# Designing a helical minibinder against RsfS

The target is the ribosomal silencing factor RsfS from a bacterium of the FCB group.

Target sequence: MTDQIPQTLEICTEILQSKKAEDLVMMDLREVSDFSDYFLICTANSGPHSRALADAVQEGMKAAGHPPWHIEGYQTQNWILYDFVDLVVHIFQAEARSFYGLERLWGDAPTRTFEEQSSLLESG

Starting binder sequence: MSREEREEKEEELEDARGSLVRLRRVLRAARRAQEANRGSSAETEQAAVNLIEFLLGMIEETKDRIRELERQLN

The predicted pose of the binder on its target:
């Protein structure tokens, strides 16, 4: 069953999974806010992992015709944000993700979690 | 500055201006989330404060980037 999942979200999810992003969560904001359709939130286990995730997302989305805006190394909390208009990607280190609690703030928004080995093809 | 370099900076400036507009919309949404969660839990209320401060910092960084690009293109 193919839901209303935009290609940007599908591409980013696969990239983040392939780079072993931890605790990958999608939040569907379409019914809650007009500012973005989706948040994609994940955890990096280190600064270098965070940069590797960010670089991979930037490269893959740029190749797909969606150049991002990003704030790298913001305030040394290792919270990297990429804005793709209909999708905002959040790459946190674990402490920052817990501290900012975005998932609690929009707890009423529908969410979906992804497994690390969720490389199952939806077409197959 | 070369034509290619100037064109690249003009594109970056346009992107930064668009990002600033979007950040202000996200900030407005965060302030609404803060209001909606007033009185829920201290942890959730603090999360709203932290998010708003993060967004304000990003807005200031973006404004600084815009000013720098405007200087370089002048």
């Amino acid at each position: 069953m193919t839901d209303q999942i935009p290609q940007t979200l599908e591409i980013c999810t696969e990239i983040l999974q392939s780079k072993k992003a931890e605790d990958l969560v999608m939040m569907d904001l379409r019914e809650v806010s007009d500012f973005s359709d989706y948040f994609l939130i994940c955890t990096a286990n280190s600064g270098p992992h965070s940069r590797a995730l960010a670089d991979a997302v930037q490269e893959g989305m740029k190749a797909a015709g969606h150049p991002p805006w990003h704030i790298e190394g913001y305030q040394t909390q290792n919270w990297i944000l990429y804005d793709f208009v209909d999708l905002v990607v959040h790459i946190f280190q674990a402490e920052a993700r817990s501290f900012y609690g975005l998932e609690r703030l929009w707890g009423d928004a529908p969410t979906r979690t992804f497994e690390e080995q969720s490389s199952l093809l939806e077409s197959g | 500055m070369s034509r290619e370099e100037r064109e690249e900076k003009e594109e970056e400036l346009e992107d930064a201006r668009g990002s600033l507009v979007r950040l202000r919309r996200v900030l407005r949404a965060a302030r609404r989330a803060q209001e909606a969660n007033r009185g829920s839990s201290a942890e959730t209320e603090q999360a709203a404060v932290n998010l708003i401060e993060f967004l304000l910092g990003m807005i200031e960084e973006t404004k600084d980037r815009i000013r720098e690009l405007e200087r370089q293109l002048n």

The binder has 74 residues and two helices. The site on RsfS includes strands bearing Trp69, His70, Glu72, Trp79, Leu81 and Asp83, a loop containing Asp34 and Phe35, and a largely helical stretch from Ser98 to Trp106.

All structures and binding outcomes here are computed, not measured. Each trial alters the running best, initially the starting design, and its swaps are carried forward only if the prediction improves.

## Trial 1: alanine 33 to leucine

Binder Ala33, in the first helix, becomes leucine. The starting design has no reliable placement on RsfS, so its contacts are unknown. The variant is predicted to bind less avidly than the running best and is dropped. It too lacks a reliable placement, leaving no contacts to explain the loss.

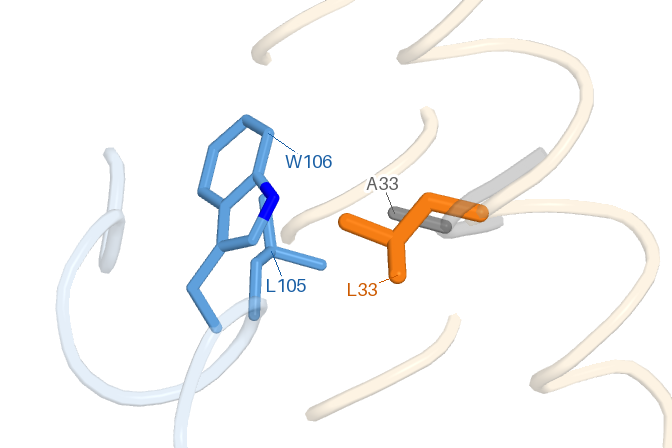
Alanine 33 to leucine near target Leu105 and Trp106, with the old side chain gray, the new one orange and target residues blue. Only one of the repeated predictions is pictured each time, with dashes for its possible hydrogen bonds; the description keeps to bonds found in a majority of the models.

## Trial 2: asparagine 50 to aspartate

In the binder's second helix, Asn50, whose partners are unknown, becomes aspartate. In the prediction, this seems to disfavor complex formation, so asparagine stays. The swap adds negative charge with little change in shape, but the docking is too uncertain to show what that charge meets.

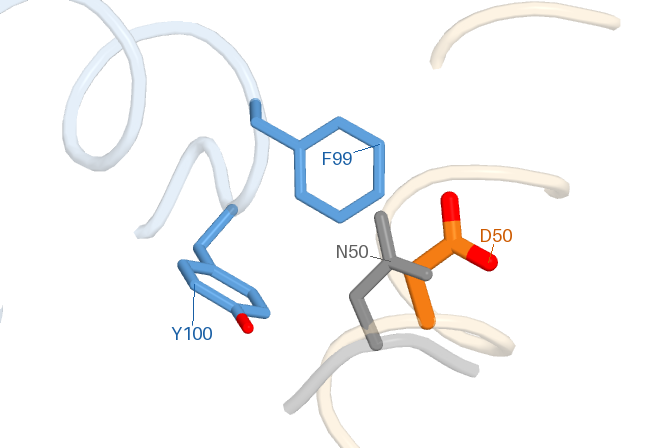
Asparagine 50 to aspartate, with target Phe99 and Tyr100.

## Trial 3: glycine 57 to valine

Binder Gly57, in the second helix and also without known partners, gains a branched side chain. The binder is predicted to end up binding about as well as before, and glycine is retained. The complex still has no dependable geometry.

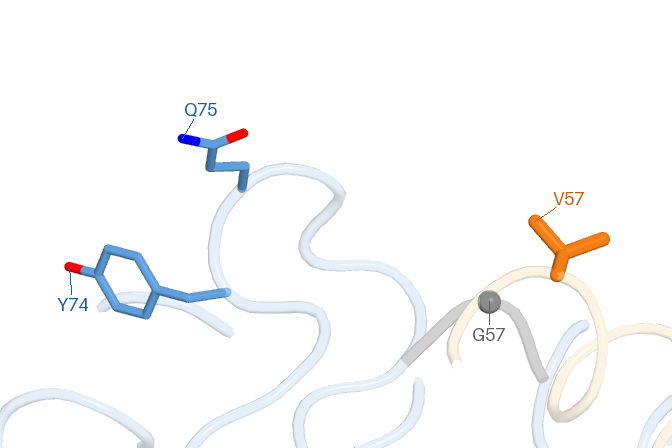
Glycine 57 to valine, with target Tyr74 and Gln75.

## Trial 4: alanine 33 to valine and leucine 51 to methionine

Binder Ala33 becomes the bulkier valine, while Leu51, in the second helix, becomes the more flexible methionine. Neither has assignable contacts beforehand. The variant is expected to bind less avidly than the running best and is discarded. Its placement remains uncertain, and neither swap can be blamed alone.

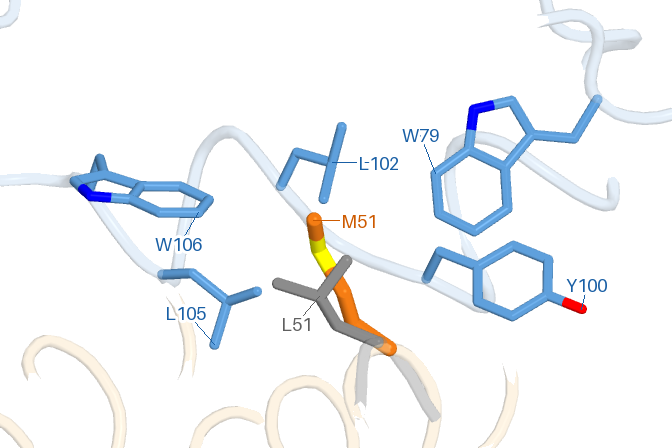
Leucine 51 to methionine, with target Trp79, Tyr100, Leu102, Leu105 and Trp106.

## Trial 5: threonine 62 to isoleucine

Binder Thr62, a second-helix residue with no known partner, becomes the nonpolar isoleucine. This seems to leave predicted complex formation unaffected, so threonine stays. Ile62 makes no lasting contact with RsfS, which may be why the swap matters little.

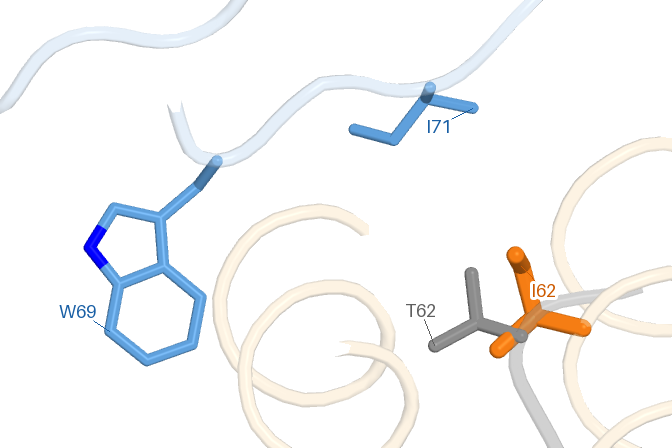
Threonine 62 to isoleucine, with target Trp69 and Ile71.

## Trial 6: alanine 47 to asparagine and phenylalanine 54 to histidine

Two nonpolar residues of the binder's second helix, Ala47 and Phe54, become polar. Their earlier contacts are unknown. The binder is predicted to end up binding better, and both swaps enter the running best.

There is now an interface to read. Binder Asn47 hydrogen-bonds to target Arg104 and to the backbone of Ser98 and Phe99, while resting against Tyr100, Gly101 and Leu105. Binder His54 lies against target Trp79 and Tyr100. An amide can both donate and accept hydrogen bonds, so Asn47 plausibly fixes the helix in place while the histidine ring meets aromatic neighbors. Their shares of the gain cannot be separated.

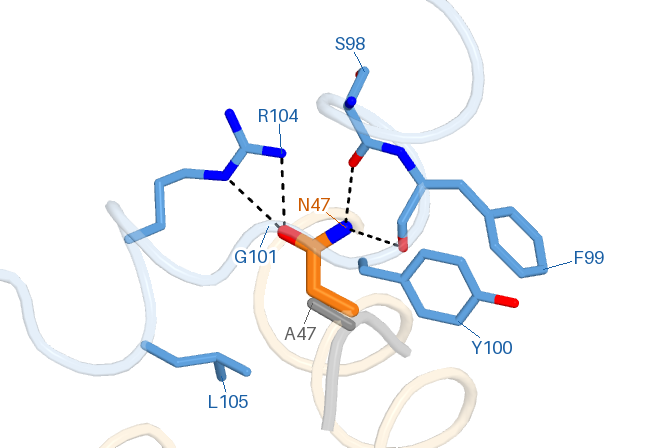
Alanine 47 to asparagine, with target Ser98, Phe99, Tyr100, Gly101, Arg104 and Leu105.

## Trial 7: aspartate 15 to valine

Binder Asp15, in the first helix, has no persistent contact with the target. The valine variant is predicted to bind more avidly and becomes the running best.

Val15 only grazes target Trp69, and binder Arg22 gains a hydrogen bond to the backbone of target Phe35. With so little direct contact, the benefit may come from removing a negative charge near a site that has acidic residues of its own.

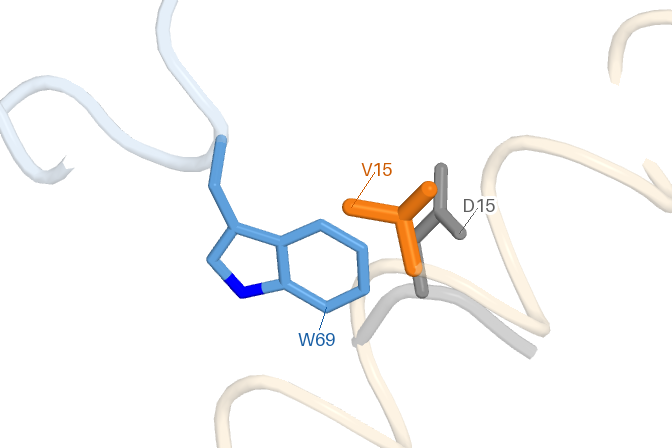
Aspartate 15 to valine, with target Trp69.

## Trial 8: valine 15 to aspartate and arginine 32 to glutamate

Binder Val15, which brushes target Trp69, reverts to aspartate. In the same helix, Arg32, which forms a salt bridge with target Asp34, becomes glutamate. Together the swaps are predicted to disfavor complex formation, and neither is kept.

Neither acid holds a contact with RsfS. The salt bridge goes, as does the bond from binder Arg22 to the target Phe35 backbone, although binder His54 gains a hydrogen bond to target Tyr100. Reversing the charge facing Asp34 is plausibly costly, but undoing the previous gain could explain the loss by itself.

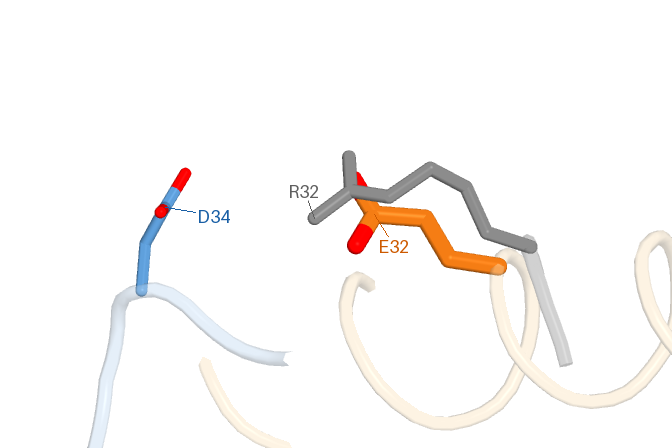
Arginine 32 to glutamate, with target Asp34.

## Trial 9: valine 15 to glutamate

Binder Val15, at the edge of target Trp69, now becomes the longer acid, glutamate. The binder is expected to end up binding worse, so valine stays. Glu15 finds no stable partner, though binder Ser19 comes to rest on target His70. Both acids fare worse than valine here, which points to charge as the likely problem.

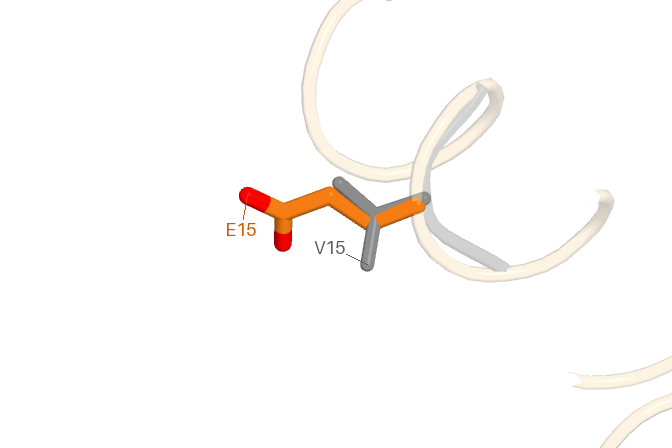
Valine 15 to glutamate, with the old binder laid onto the new pose and no target residue near enough to draw.

## Trial 10: arginine 22 to phenylalanine and glutamate 61 to aspartate

Binder Arg22, in the first helix, forms a salt bridge with target Asp83 and hydrogen-bonds to the backbone of Phe35 and Val85. It becomes phenylalanine, while binder Glu61, in the second helix near the like charge of target Glu72, shortens to aspartate. The variant is expected to bind about as well as the running best and is not adopted.

Phe22 lies against target Phe35, His70, Glu72 and Asp83, and Asp61 has no regular partner. Binder Ser19 and Leu23 now engage target Glu72, and binder His54 hydrogen-bonds to target Tyr100. These contacts and the eased repulsion may offset the arginine's lost bonds.

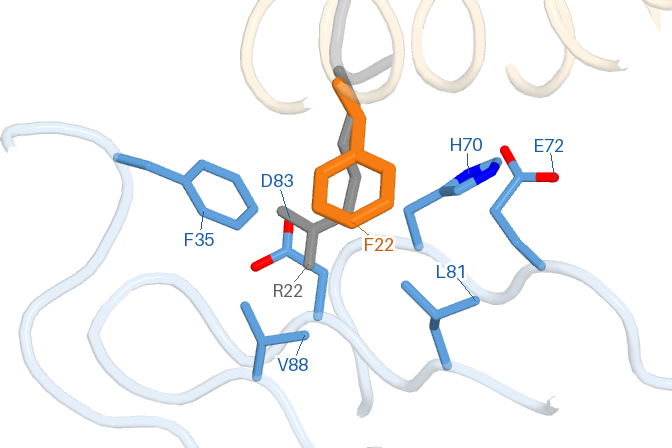
Arginine 22 to phenylalanine, with the old binder laid onto the new pose, among target Phe35, His70, Glu72, Leu81, Asp83 and Val88.

## Trial 11: alanine 33 to leucine

The swap from trial 1 is made in the current running best, where binder Ala33 nestles against target Leu105 and Trp106. In the prediction it strongly disfavors complex formation, and it is rejected.

Leu33 touches the same residues, but binder Arg32 loses its salt bridge to target Asp34, and binder Asn37 loses its hydrogen bond to the target Leu105 backbone. A new bond from binder His54 to target Tyr100 does not compensate. The larger side chain probably wedges this end of the helix away from RsfS.

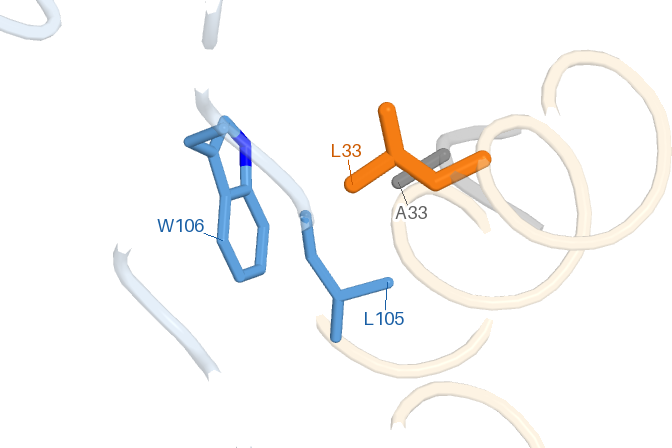
Alanine 33 to leucine, with target Leu105 and Trp106.

## Trial 12: alanine 33 to threonine

Binder Ala33, against target Leu105 and Trp106, becomes threonine, which is smaller than leucine and carries a hydroxyl. The binder is predicted to end up binding far worse, and alanine stays.

The complex loses its well-defined arrangement, so no new contacts can be read. Leucine, valine and threonine are all larger than alanine, and a shortage of room would fit all three results, although valine appears only in a double swap.

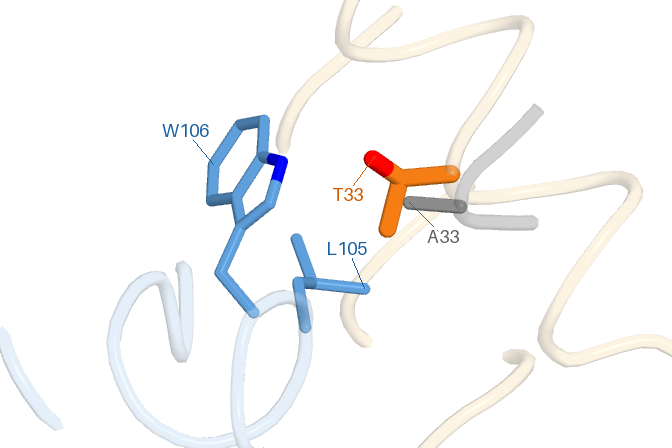
Alanine 33 to threonine, with target Leu105 and Trp106.

## Trial 13: valine 26 to phenylalanine

Binder Val26, in the first helix, touches target Phe35. The phenylalanine variant is predicted to bind far more avidly and becomes the running best.

Phe26 keeps that contact and reaches target Phe39, Trp79, Leu81 and His90. Binder Ser19 now meets target His70, binder Arg22 leans on target Phe35 as binder Ala29 leaves it, and binder His54 hydrogen-bonds to target Tyr100. The ring appears to fill a largely aromatic hollow that valine is too short to occupy. Added bulk can thus have opposite effects just two helical turns apart.

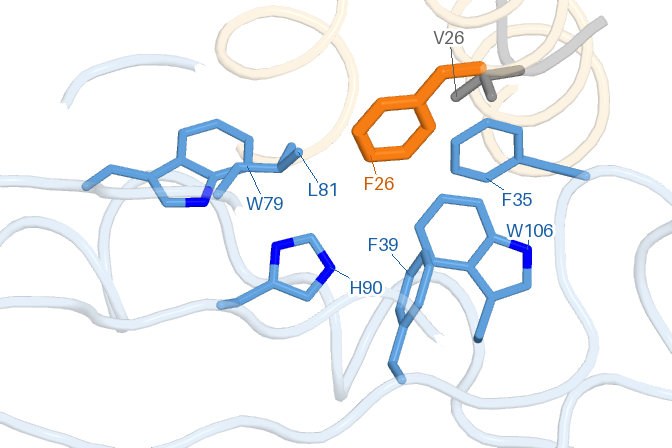
Valine 26 to phenylalanine, with target Phe35, Phe39, Trp79, Leu81, His90 and Trp106.

## Trial 14: valine 15 to serine

Binder Val15, still skimming target Trp69, becomes small, polar serine. This seems to leave predicted complex formation unaffected, and valine is retained. Ser15 has no lasting target contact, suggesting that the touch on Trp69 is dispensable. What serine and valine share, and the acids lack, is neutrality.

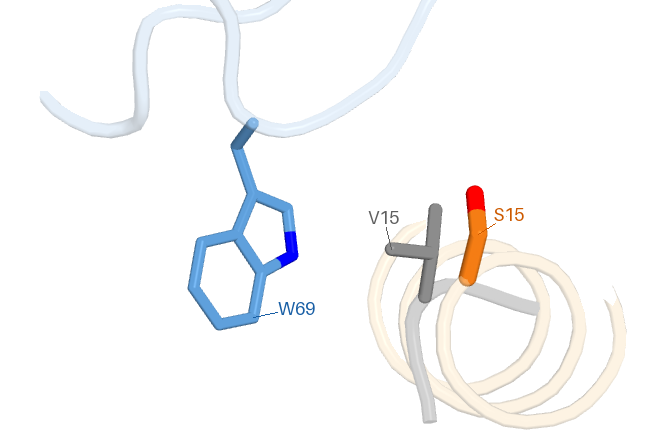
Valine 15 to serine, with target Trp69.

## Trial 15: arginine 22 to phenylalanine

This time binder Arg22 is swapped alone. It pairs with target Asp83, bonds to the backbone of Phe35 and Val85, and lies along Phe35, Trp69, His70 and Val85. With phenylalanine, the binder is expected to bind about as well as before, so arginine stays.

Phe22 contacts target Phe35, His70, Glu72, Leu81, Asp83 and Val88. New hydrogen bonds join the binder Gly18 backbone to target His70, binder Ser19 to target Glu72, and binder Arg25 to the target Phe35 backbone. Meanwhile, binder Ser19 and Phe26 lose their packing against target His70 and Phe39, respectively. One set of interactions apparently replaces another of similar worth.

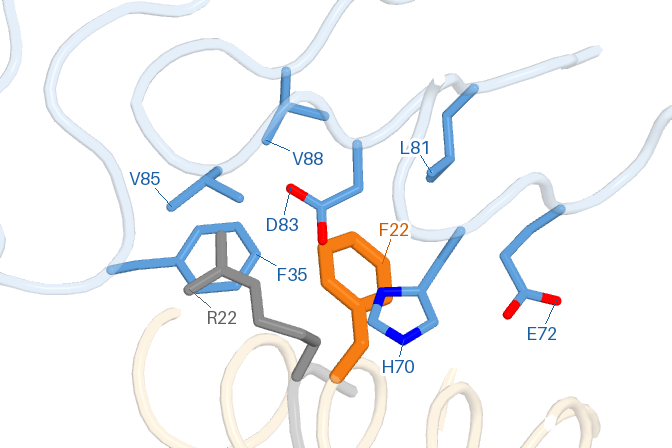
Arginine 22 to phenylalanine, with target Phe35, His70, Glu72, Leu81, Asp83, Val85 and Val88.

## Trial 16: histidine 54 to tryptophan

Binder His54 rests against target Trp79 and Tyr100 and hydrogen-bonds to the latter. The tryptophan variant is predicted to bind about as well as the running best and is not carried forward. Trp54 keeps both aromatic neighbors and reaches target Glu72 and Leu81, but lacks the hydrogen bond. The wider contact may just balance that loss.

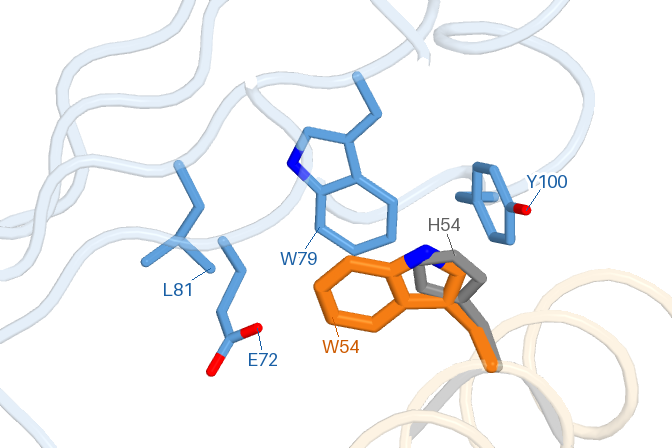
Histidine 54 to tryptophan, with target Glu72, Trp79, Leu81 and Tyr100.

## Trial 17: alanine 48 to lysine and histidine 54 to asparagine

In the binder's second helix, Ala48, in faint contact with target Leu105, becomes lysine, and His54, against target Trp79 and Tyr100, becomes asparagine. The pair is predicted to strongly disfavor complex formation and is discarded.

Lys48 lies against target Leu105. Asn54 keeps the contact and hydrogen bond with target Tyr100 but no longer reaches Trp79. Losing the ring may be costly, or lysine may bring unwelcome bulk and charge to a nonpolar patch. This trial cannot distinguish the two.

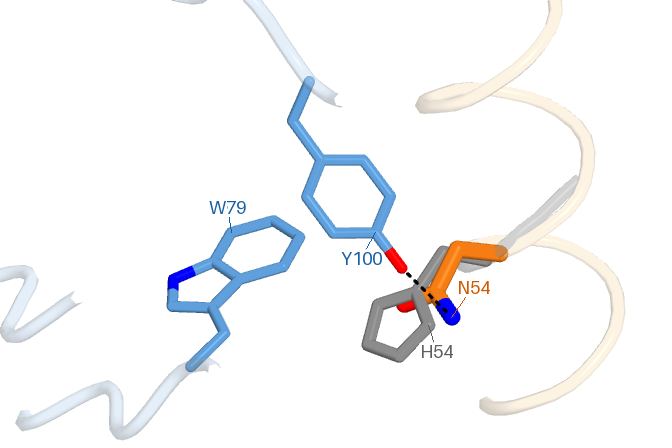
Histidine 54 to asparagine, with target Trp79 and Tyr100.

## Trial 18: arginine 22 to isoleucine

Binder Arg22, with its salt bridge to target Asp83 and its bonds to the Phe35 and Val85 backbone, becomes isoleucine. The binder is predicted to end up binding worse, and arginine is kept.

Ile22 touches target Phe35, Trp69, His70 and Asp83, while binder Ser19 and Arg25 gain hydrogen bonds to target His70 and the Phe35 backbone, respectively. Isoleucine probably gives up arginine's polar bonds without supplying the broad surface that lets phenylalanine compensate.

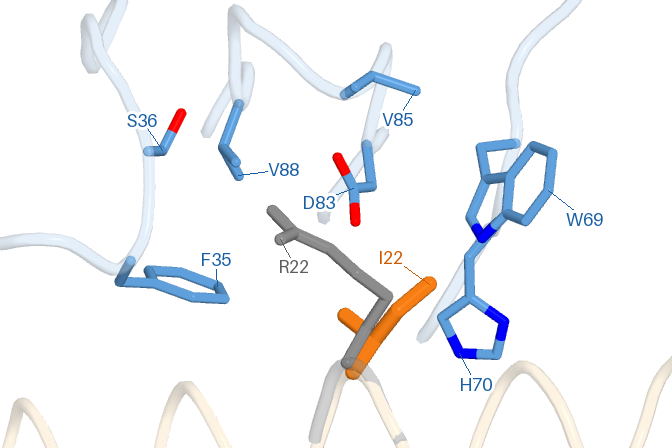
Arginine 22 to isoleucine, with target Phe35, Ser36, Trp69, His70, Asp83, Val85 and Val88.

## The overall best design

The best design comes from trial 13. It carries aspartate 15 to valine, valine 26 to phenylalanine, alanine 47 to asparagine and phenylalanine 54 to histidine. It is predicted to bind far better than the start, with a confidently modelled interface.

Final binder sequence: MSREEREEKEEELEVARGSLVRLRRFLRAARRAQEANRGSSAETEQNAVNLIEHLLGMIEETKDRIRELERQLN

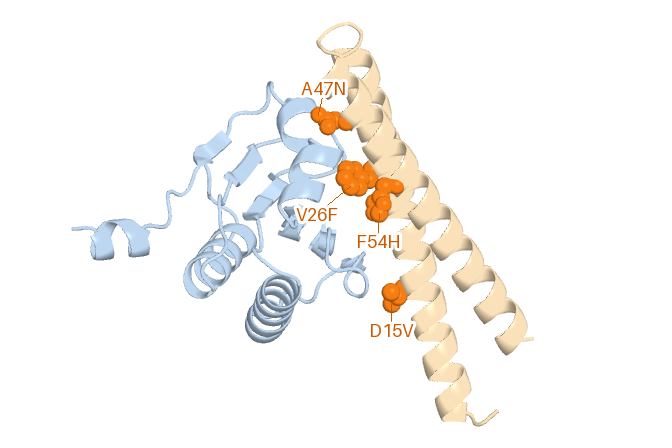
The final complex, with the target pale blue, the binder pale orange and side chains that differ from the start as orange spheres.

## What RsfS wants from a binder

On the binder's first helix, the predictions most clearly favor phenylalanine at position 26, reaching the hollow around target Phe35, Trp79 and Leu81, and a small alanine at 33, against target Leu105 and Trp106. Position 22 accepts either arginine, pairing with target Asp83, or a broad phenylalanine ring. Position 15 does better uncharged. Binder Arg32 complements target Asp34, though its value is not tested alone.

On the second helix, the predictions favor asparagine at 47, bonding to the target backbone, together with histidine or tryptophan at 54, against target Trp79 and Tyr100. Between them in the final model, binder Asn50 bonds to the target Phe99 backbone, and binder Leu51 sits among target Trp79, Leu102, Leu105 and Trp106, suggesting a neutral amide and a hydrophobic side chain, respectively.

The predictions argue against enlarging binder position 33, placing an acid at 15, using isoleucine at 22, or combining lysine at 48 with asparagine at 54. Acids at 32 and 50 also look unfavorable, on weaker evidence.